User: The target is the DUF5680 domain-containing protein from Candidatus Campbellbacteria: MSDELRRIAEGVRVVGFESGRNISQITVQDIQDFYWEAMQTVGWPTEKVNPCNNHVKPGYKYLRHQIGRFIFVDEWSSHANGRSEGKTTIWFGFNPVWVMSYCGWYPKEVIPFLKVALMEMIEARHFTGGRGNNYYYDKNYPDLAYFNDVERAKLFSGFVGEEKIYKSINDGSDNTLVGLHRYQGMSLI

The starting binder is a nanobody, numbered sequentially along its chain: AVQLQASGGGFVQPGGSLRLSCAASGFTSGIIEMGWFRQAPGKEREFVSAILIRSGTAYYADSVKGRFTISRDNSKNTVYLQMNSLRAEDTATYYCAALVFRPRSADRLKVYWGQGTQVTVSS

All structures and binding effects discussed here are computed predictions, not experimental measurements.

Should I prioritize G35P when choosing which binders to make?

Model: No, deprioritize it; predicted binding falls sharply. Gly35 in the binder's CDR1 only grazes target Phe94, and with proline there is no reliable model of the complex. Proline adds bulk and restricts the backbone, which may distort the binder beside that ring. The starting design remains the incumbent.

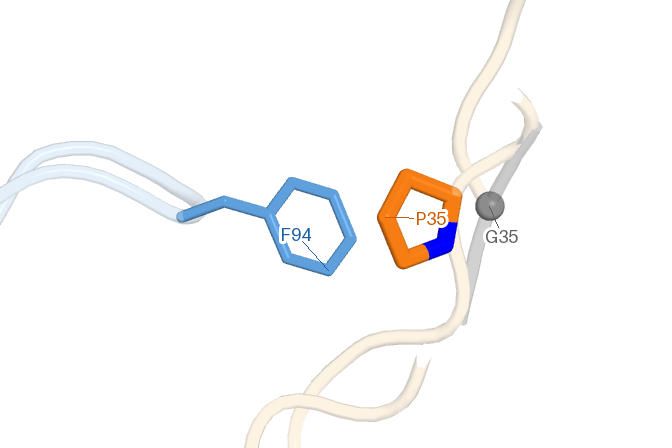
G35P is overlaid on the earlier pose near target Phe94, with the old residue gray, the new one orange and the target blue. Only one of the repeated predictions is pictured each time, with dashes for its possible hydrogen bonds; some don't hold up in repeat predictions, and the text doesn't count them.

User: Is the R104N variant going to bind the target worse?

Model: No, it is predicted to bind better, and it becomes the incumbent. Arg104 in CDR3 rests against target Val56, whereas Asn104 lies against neighboring His55. The binder shifts, and its Arg108 loses packing against target Glu75. A shorter polar side chain seems to suit this target loop better than a long, positive one.

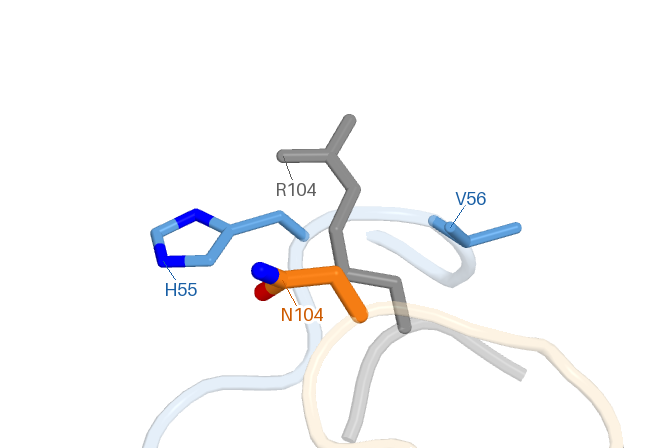
R104N is shown with target His55 and Val56, the old binder overlaid on the new pose.

User: Imagine a version that differs from the incumbent only by A97I. How would its affinity compare?

Model: Its predicted affinity is much lower. Ala97, at the base of CDR3, sits against target Phe94, and the isoleucine variant cannot be placed on the target with confidence. There is probably room beside the ring for a methyl group and little more.

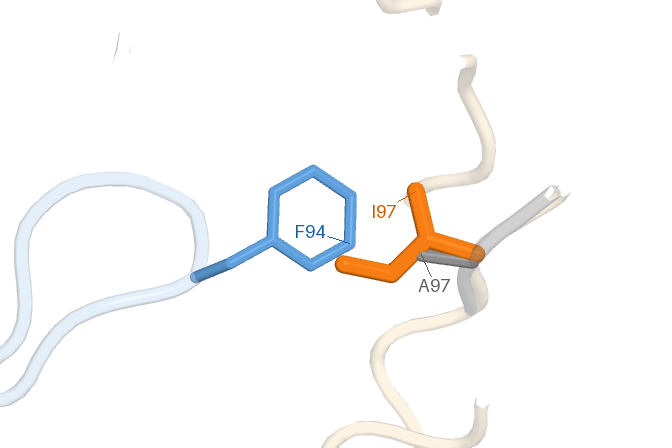
A97I is overlaid on the earlier pose beside target Phe94.

User: Assuming the R102N variant were built, would it beat the incumbent at binding the target?

Model: Most likely, yes; predicted binding improves, so the incumbent now carries R102N/R104N. Neither arginine nor asparagine at this CDR3 position keeps a consistent contact with the target, so the contacts don't explain the gain.

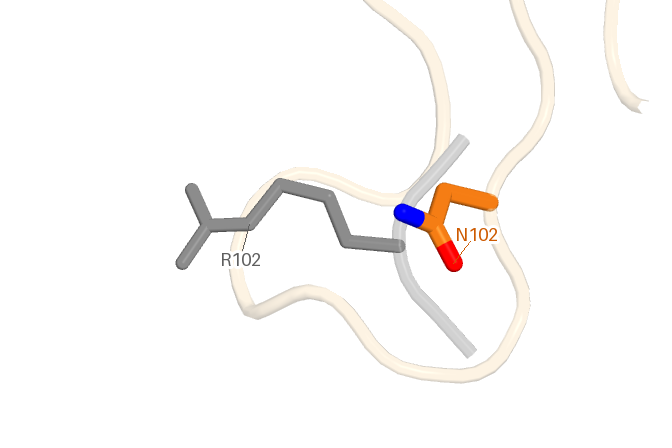
R102N is shown with no target residue near enough to draw.

User: Should I put A50W high on the list of binders to make?

Model: No, move it down; modelled binding drops steeply. Ala50 in CDR2 makes only light contact with target Arg69 and Phe94. That might suggest a gap to fill, but tryptophan leaves the binder without a credible docking position, probably because its double ring is far too large for the space.

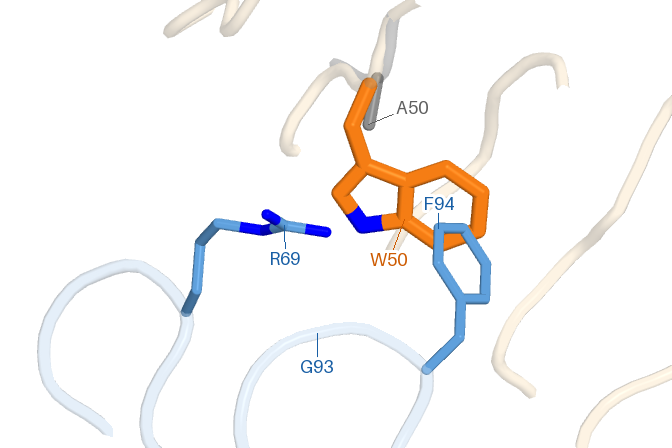
A50W is overlaid on the earlier pose with target Arg69, Gly93 and Phe94.

User: Is Y59Q going to weaken binding?

Model: Yes, it is predicted to bind worse. Tyr59 in CDR2 lies against target Arg69. Glutamine keeps that contact, hydrogen-bonds to Arg69 and the backbone of target Arg21, and leans on Arg21 and Asn22. The binder also shifts: its Glu33, Ala50 and Leu52 gain contacts with Arg69, while its Leu99 comes away from target Trp91. The added polar contacts apparently don't repay the loss of the aromatic ring and that hydrophobic packing.

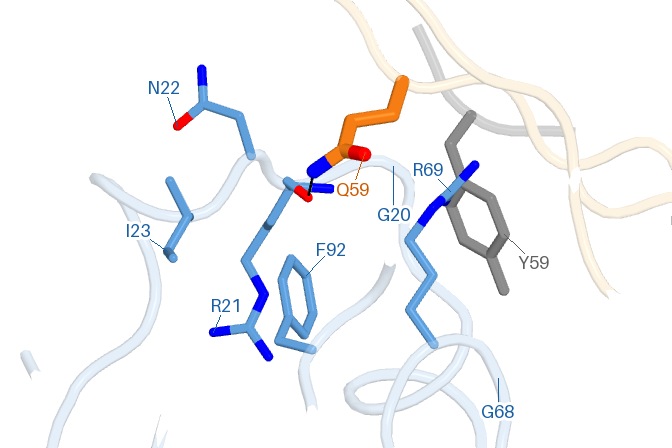
Y59Q is shown with nearby target residues, including Arg21, Asn22 and Arg69.

User: Suppose E33W is the only change to the incumbent. How would affinity compare?

Model: It is expected to be far lower. Glu33 in CDR1 forms a salt bridge with target Arg69 and rests against Phe94. With tryptophan, no dependable binding arrangement emerges. The swap removes the negative charge and adds considerable bulk, and either could be responsible.

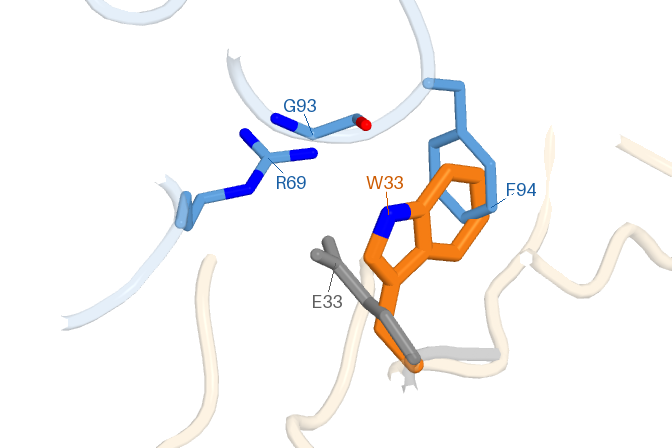
E33W is overlaid on the earlier pose with target Arg69, Gly93 and Phe94.

User: If L109Q were built, would it beat the incumbent?

Model: Probably not; it is predicted to fall far short. Leu109 in CDR3 covers Ile71, Val73 and Trp91, a hydrophobic patch on the target's strands. The glutamine variant has no convincing bound position, plausibly because its amide would give up water for a surface offering little hydrogen bonding.

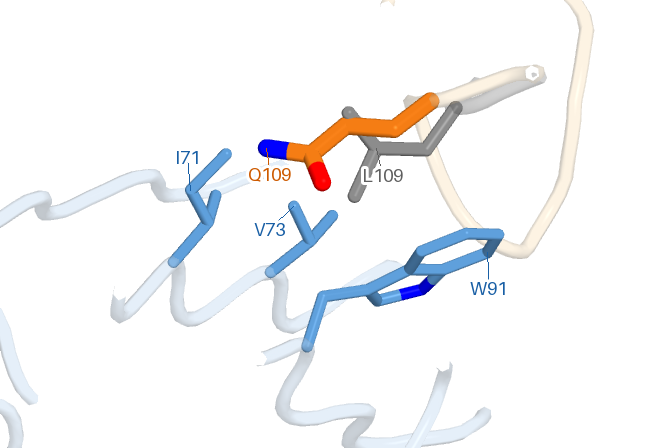
L109Q is overlaid on the earlier pose with target Ile71, Val73 and Trp91.

User: Does N104D deserve priority?

Model: Not particularly; predicted binding is about unchanged, and the incumbent keeps Asn104. In the incumbent, this CDR3 residue only brushes target Asn54, His55 and Val56. Aspartate hydrogen-bonds to His55, the binder shifts, and its Arg108 gains a hydrogen bond to target Asn54. The cost of stripping water from a charged group may offset those bonds.

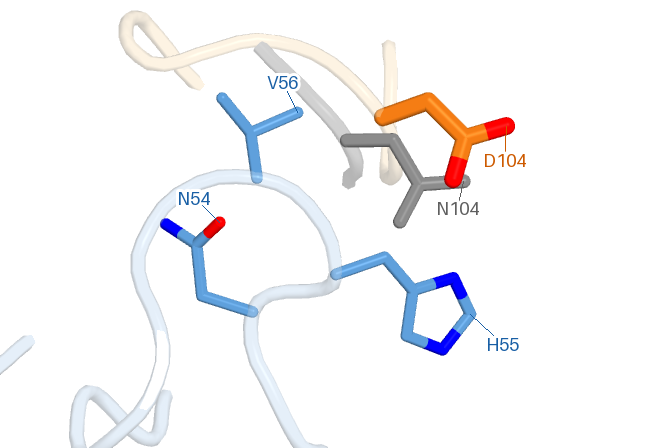
N104D is shown with target Asn54, His55 and Val56.

User: Will the F101M variant bind the target worse?

Model: Yes, much worse in the predictions. Phe101 in CDR3 lies across target Tyr62, Arg64 and Val73, and with methionine the binder's placement becomes uncertain. Hydrophobic character alone seems insufficient here, since a flexible chain lacks the ring's broad, rigid face.

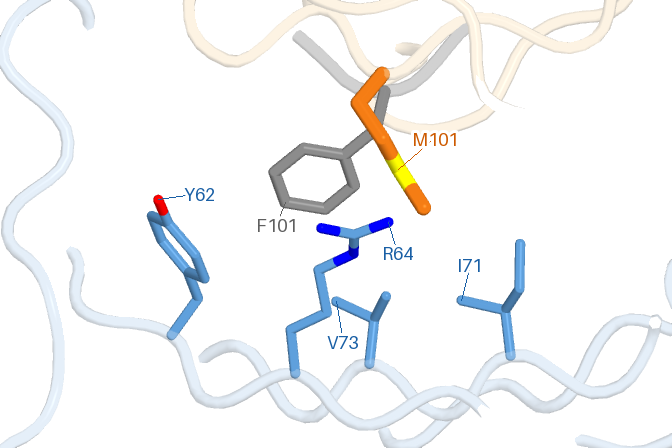
F101M is overlaid on the earlier pose with target Tyr62, Arg64, Ile71 and Val73.

User: Picture the incumbent with just A97V. Where would its affinity stand?

Model: Its computed affinity is far lower. Binder Ala97 touches target Phe94, but valine holds no lasting target contact. The binder moves, and its Pro103 leaves target Tyr62. Together with the isoleucine result, this suggests that even a small branched side chain crowds the base of CDR3.

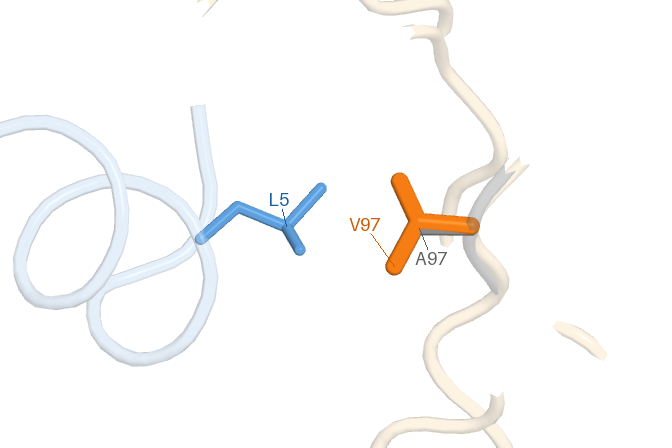
A97V is shown with target Leu5, the old binder overlaid on the new pose.

User: Assuming R108L were made, would it outdo the incumbent?

Model: Most likely, yes, and by a wide predicted margin. The incumbent becomes R102N/R104N/R108L. Arg108 in CDR3 lies against target Asn54 and forms a salt bridge with Glu75. Leucine gives up the bridge and settles against target Tyr62 and Glu75.

Hydrogen bonds also appear nearby: binder Pro103 pairs backbone to backbone with target His55, binder Asn104 bonds to the same histidine, and the backbone of binder Ser105 bonds to target Asn54. The compact leucine probably lets CDR3 seat more closely along this target loop, which appears to outweigh the salt bridge.

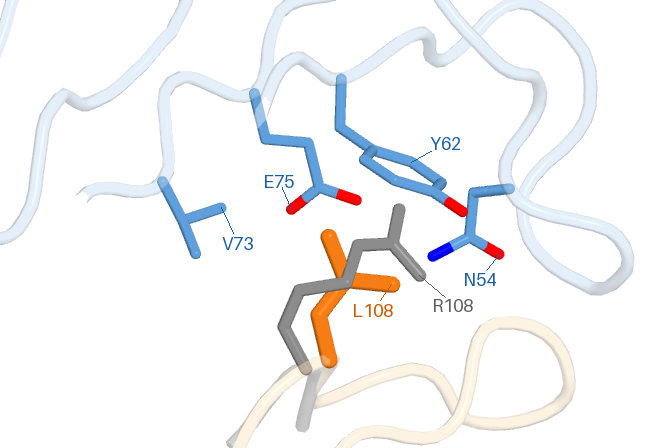
R108L is shown with target Asn54, Tyr62, Val73 and Glu75.

User: Should I prioritize L108P?

Model: No, set it aside; predicted binding falls a long way. Where binder Leu108 fits against target Tyr62 and Glu75, proline only skims Asn54 and Glu75. The hydrogen bond from binder Asn104 to target His55 also disappears. Removing arginine is evidently not enough, and the position seems to need leucine's reach or its less constrained backbone.

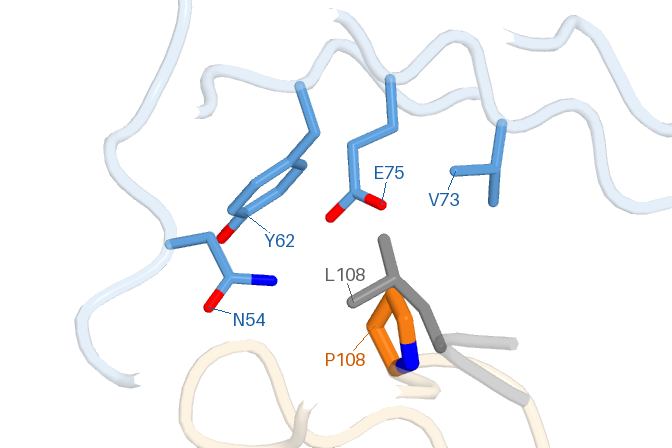
L108P is shown with target Asn54, Tyr62, Val73 and Glu75.

User: Is the E33V variant going to bind worse?

Model: Yes, it is modelled as far worse. Valine cannot replace binder Glu33's salt bridge to target Arg69, and although it might seem a good partner for target Phe94, no trustworthy complex results. Since both small and large hydrophobic replacements fare badly, the missing charge is the likelier shared cause.

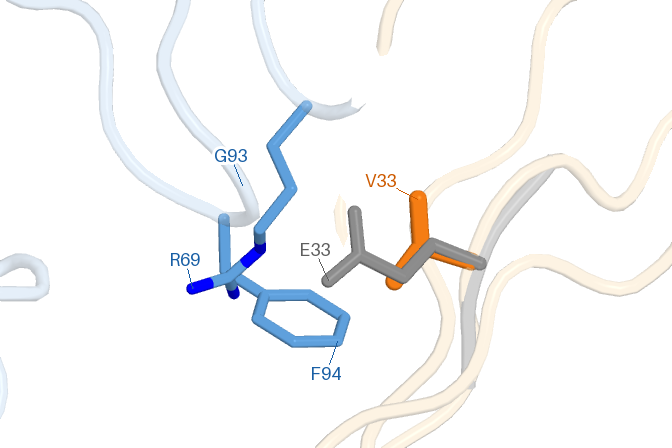
E33V is overlaid on the earlier pose with target Arg69, Gly93 and Phe94.

User: Imagine V111Y as the only swap. How would affinity compare with the incumbent's?

Model: It is predicted to be much lower. Val111 in CDR3 touches both Trp91 and Phe94 on the target. Tyrosine keeps only Trp91, and binder Ala50 also loses its packing against Phe94. The larger ring may wedge the binder away from that phenylalanine.

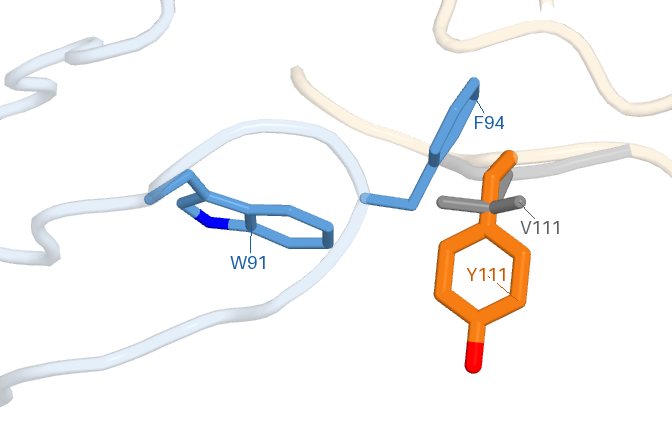
V111Y is shown with target Trp91 and Phe94.

User: If the F101D variant were built, would it beat the incumbent?

Model: Probably not; its predicted binding is weaker. In this incumbent, Phe101 rests on target Tyr62 and Arg64. Aspartate stays against Arg64 and adds a salt bridge to it, but loses Tyr62. Binder Asn104 also lets go of target His55, and binder Ser105 loses its backbone bond to target Asn54. As with methionine, the missing ring seems to matter, perhaps because it helps position the rest of CDR3.

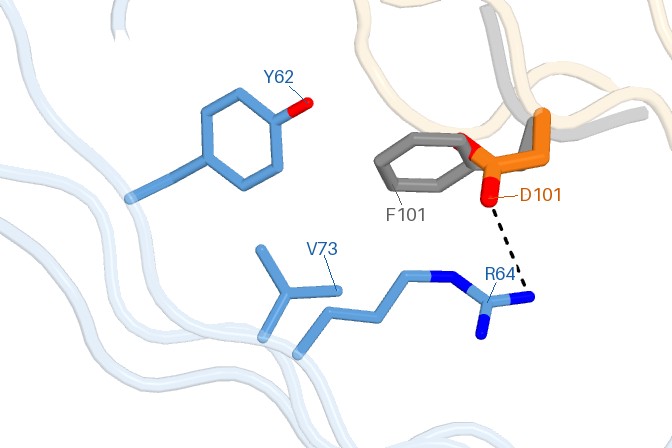
F101D is shown with target Tyr62, Arg64 and Val73.

User: Is P103Q a swap to prioritize?

Model: There is no particular reason to; expected binding is about the same, so Pro103 stays. Both residues at this CDR3 position contact target His55 and Tyr62 and make the backbone hydrogen bond with His55. Glutamine adds hydrogen bonds to both, but these may merely replace bonds to water or offset the loss of proline's rigidity.

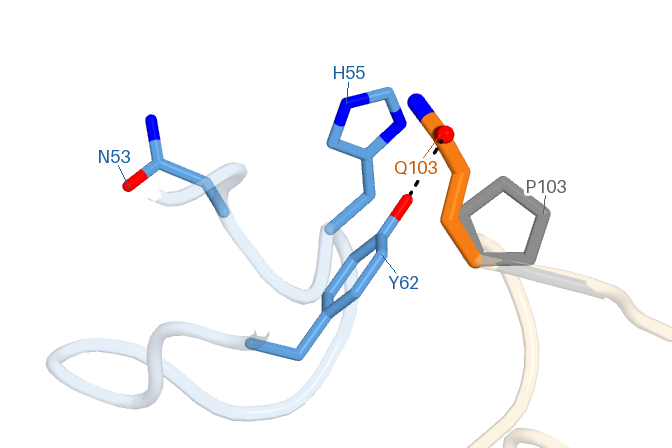
P103Q is shown with target Asn53, His55 and Tyr62.

User: Is the A106S variant going to bind the target worse?

Model: No, it is predicted to bind about equally, and the incumbent keeps Ala106. Either residue at this CDR3 position sits against target Lys57 and makes a backbone hydrogen bond to it. Serine's hydroxyl appears to add nothing useful.

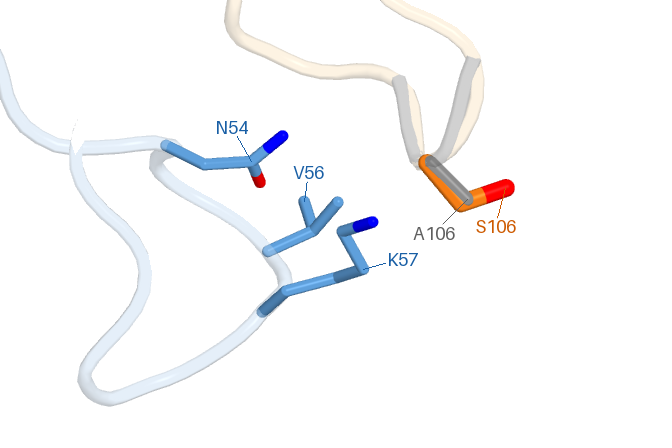
A106S is shown with target Asn54, Val56 and Lys57.

User: Which design comes out best, and what does this target want from a binder?

Model: The best is R102N/R104N/R108L, with a confidently modelled interface and far better predicted binding than the start: AVQLQASGGGFVQPGGSLRLSCAASGFTSGIIEMGWFRQAPGKEREFVSAILIRSGTAYYADSVKGRFTISRDNSKNTVYLQMNSLRAEDTATYYCAALVFNPNSADLLKVYWGQGTQVTVSS

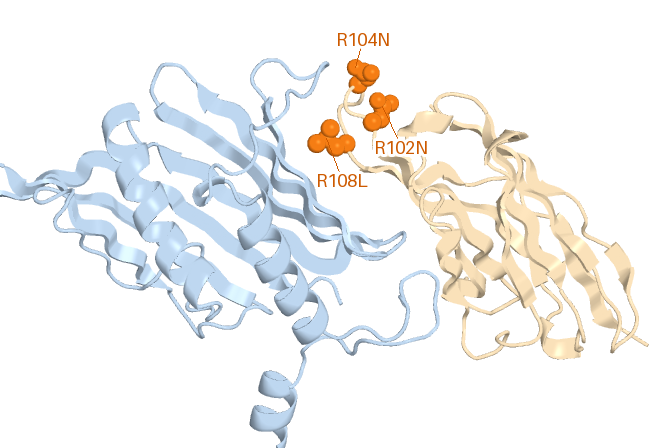
The final complex shows the target in pale blue and the binder in pale orange, with the R102N/R104N/R108L side chains as orange spheres.

The predictions favor a close hydrophobic fit around target Phe94 and Trp91, supplied by binder Phe37, Ala50, Ala97, Leu99 and Val111, with Leu109 extending it over target Ile71 and Val73. Beside this patch, they favor binder Glu33 as an acidic partner for target Arg69, and the ring of binder Tyr59 against the same arginine.

Along CDR3, they favor an aromatic ring at 101 and leucine at 108, both against target Tyr62. A short polar residue suits 104, while the surrounding backbone hydrogen-bonds to target Asn54, His55 and Lys57. Asparagine is preferred to arginine at binder position 102 for reasons the contacts leave open, and 103 and 106 tolerate glutamine and serine respectively.

The predictions argue against added bulk at binder positions 50, 97 and 111, proline at 35 or 108, a polar residue at 109, and removing the charge at 33. Extra hydrogen bonds or salt bridges alone do not reliably improve predicted binding, especially when they come at the expense of packing.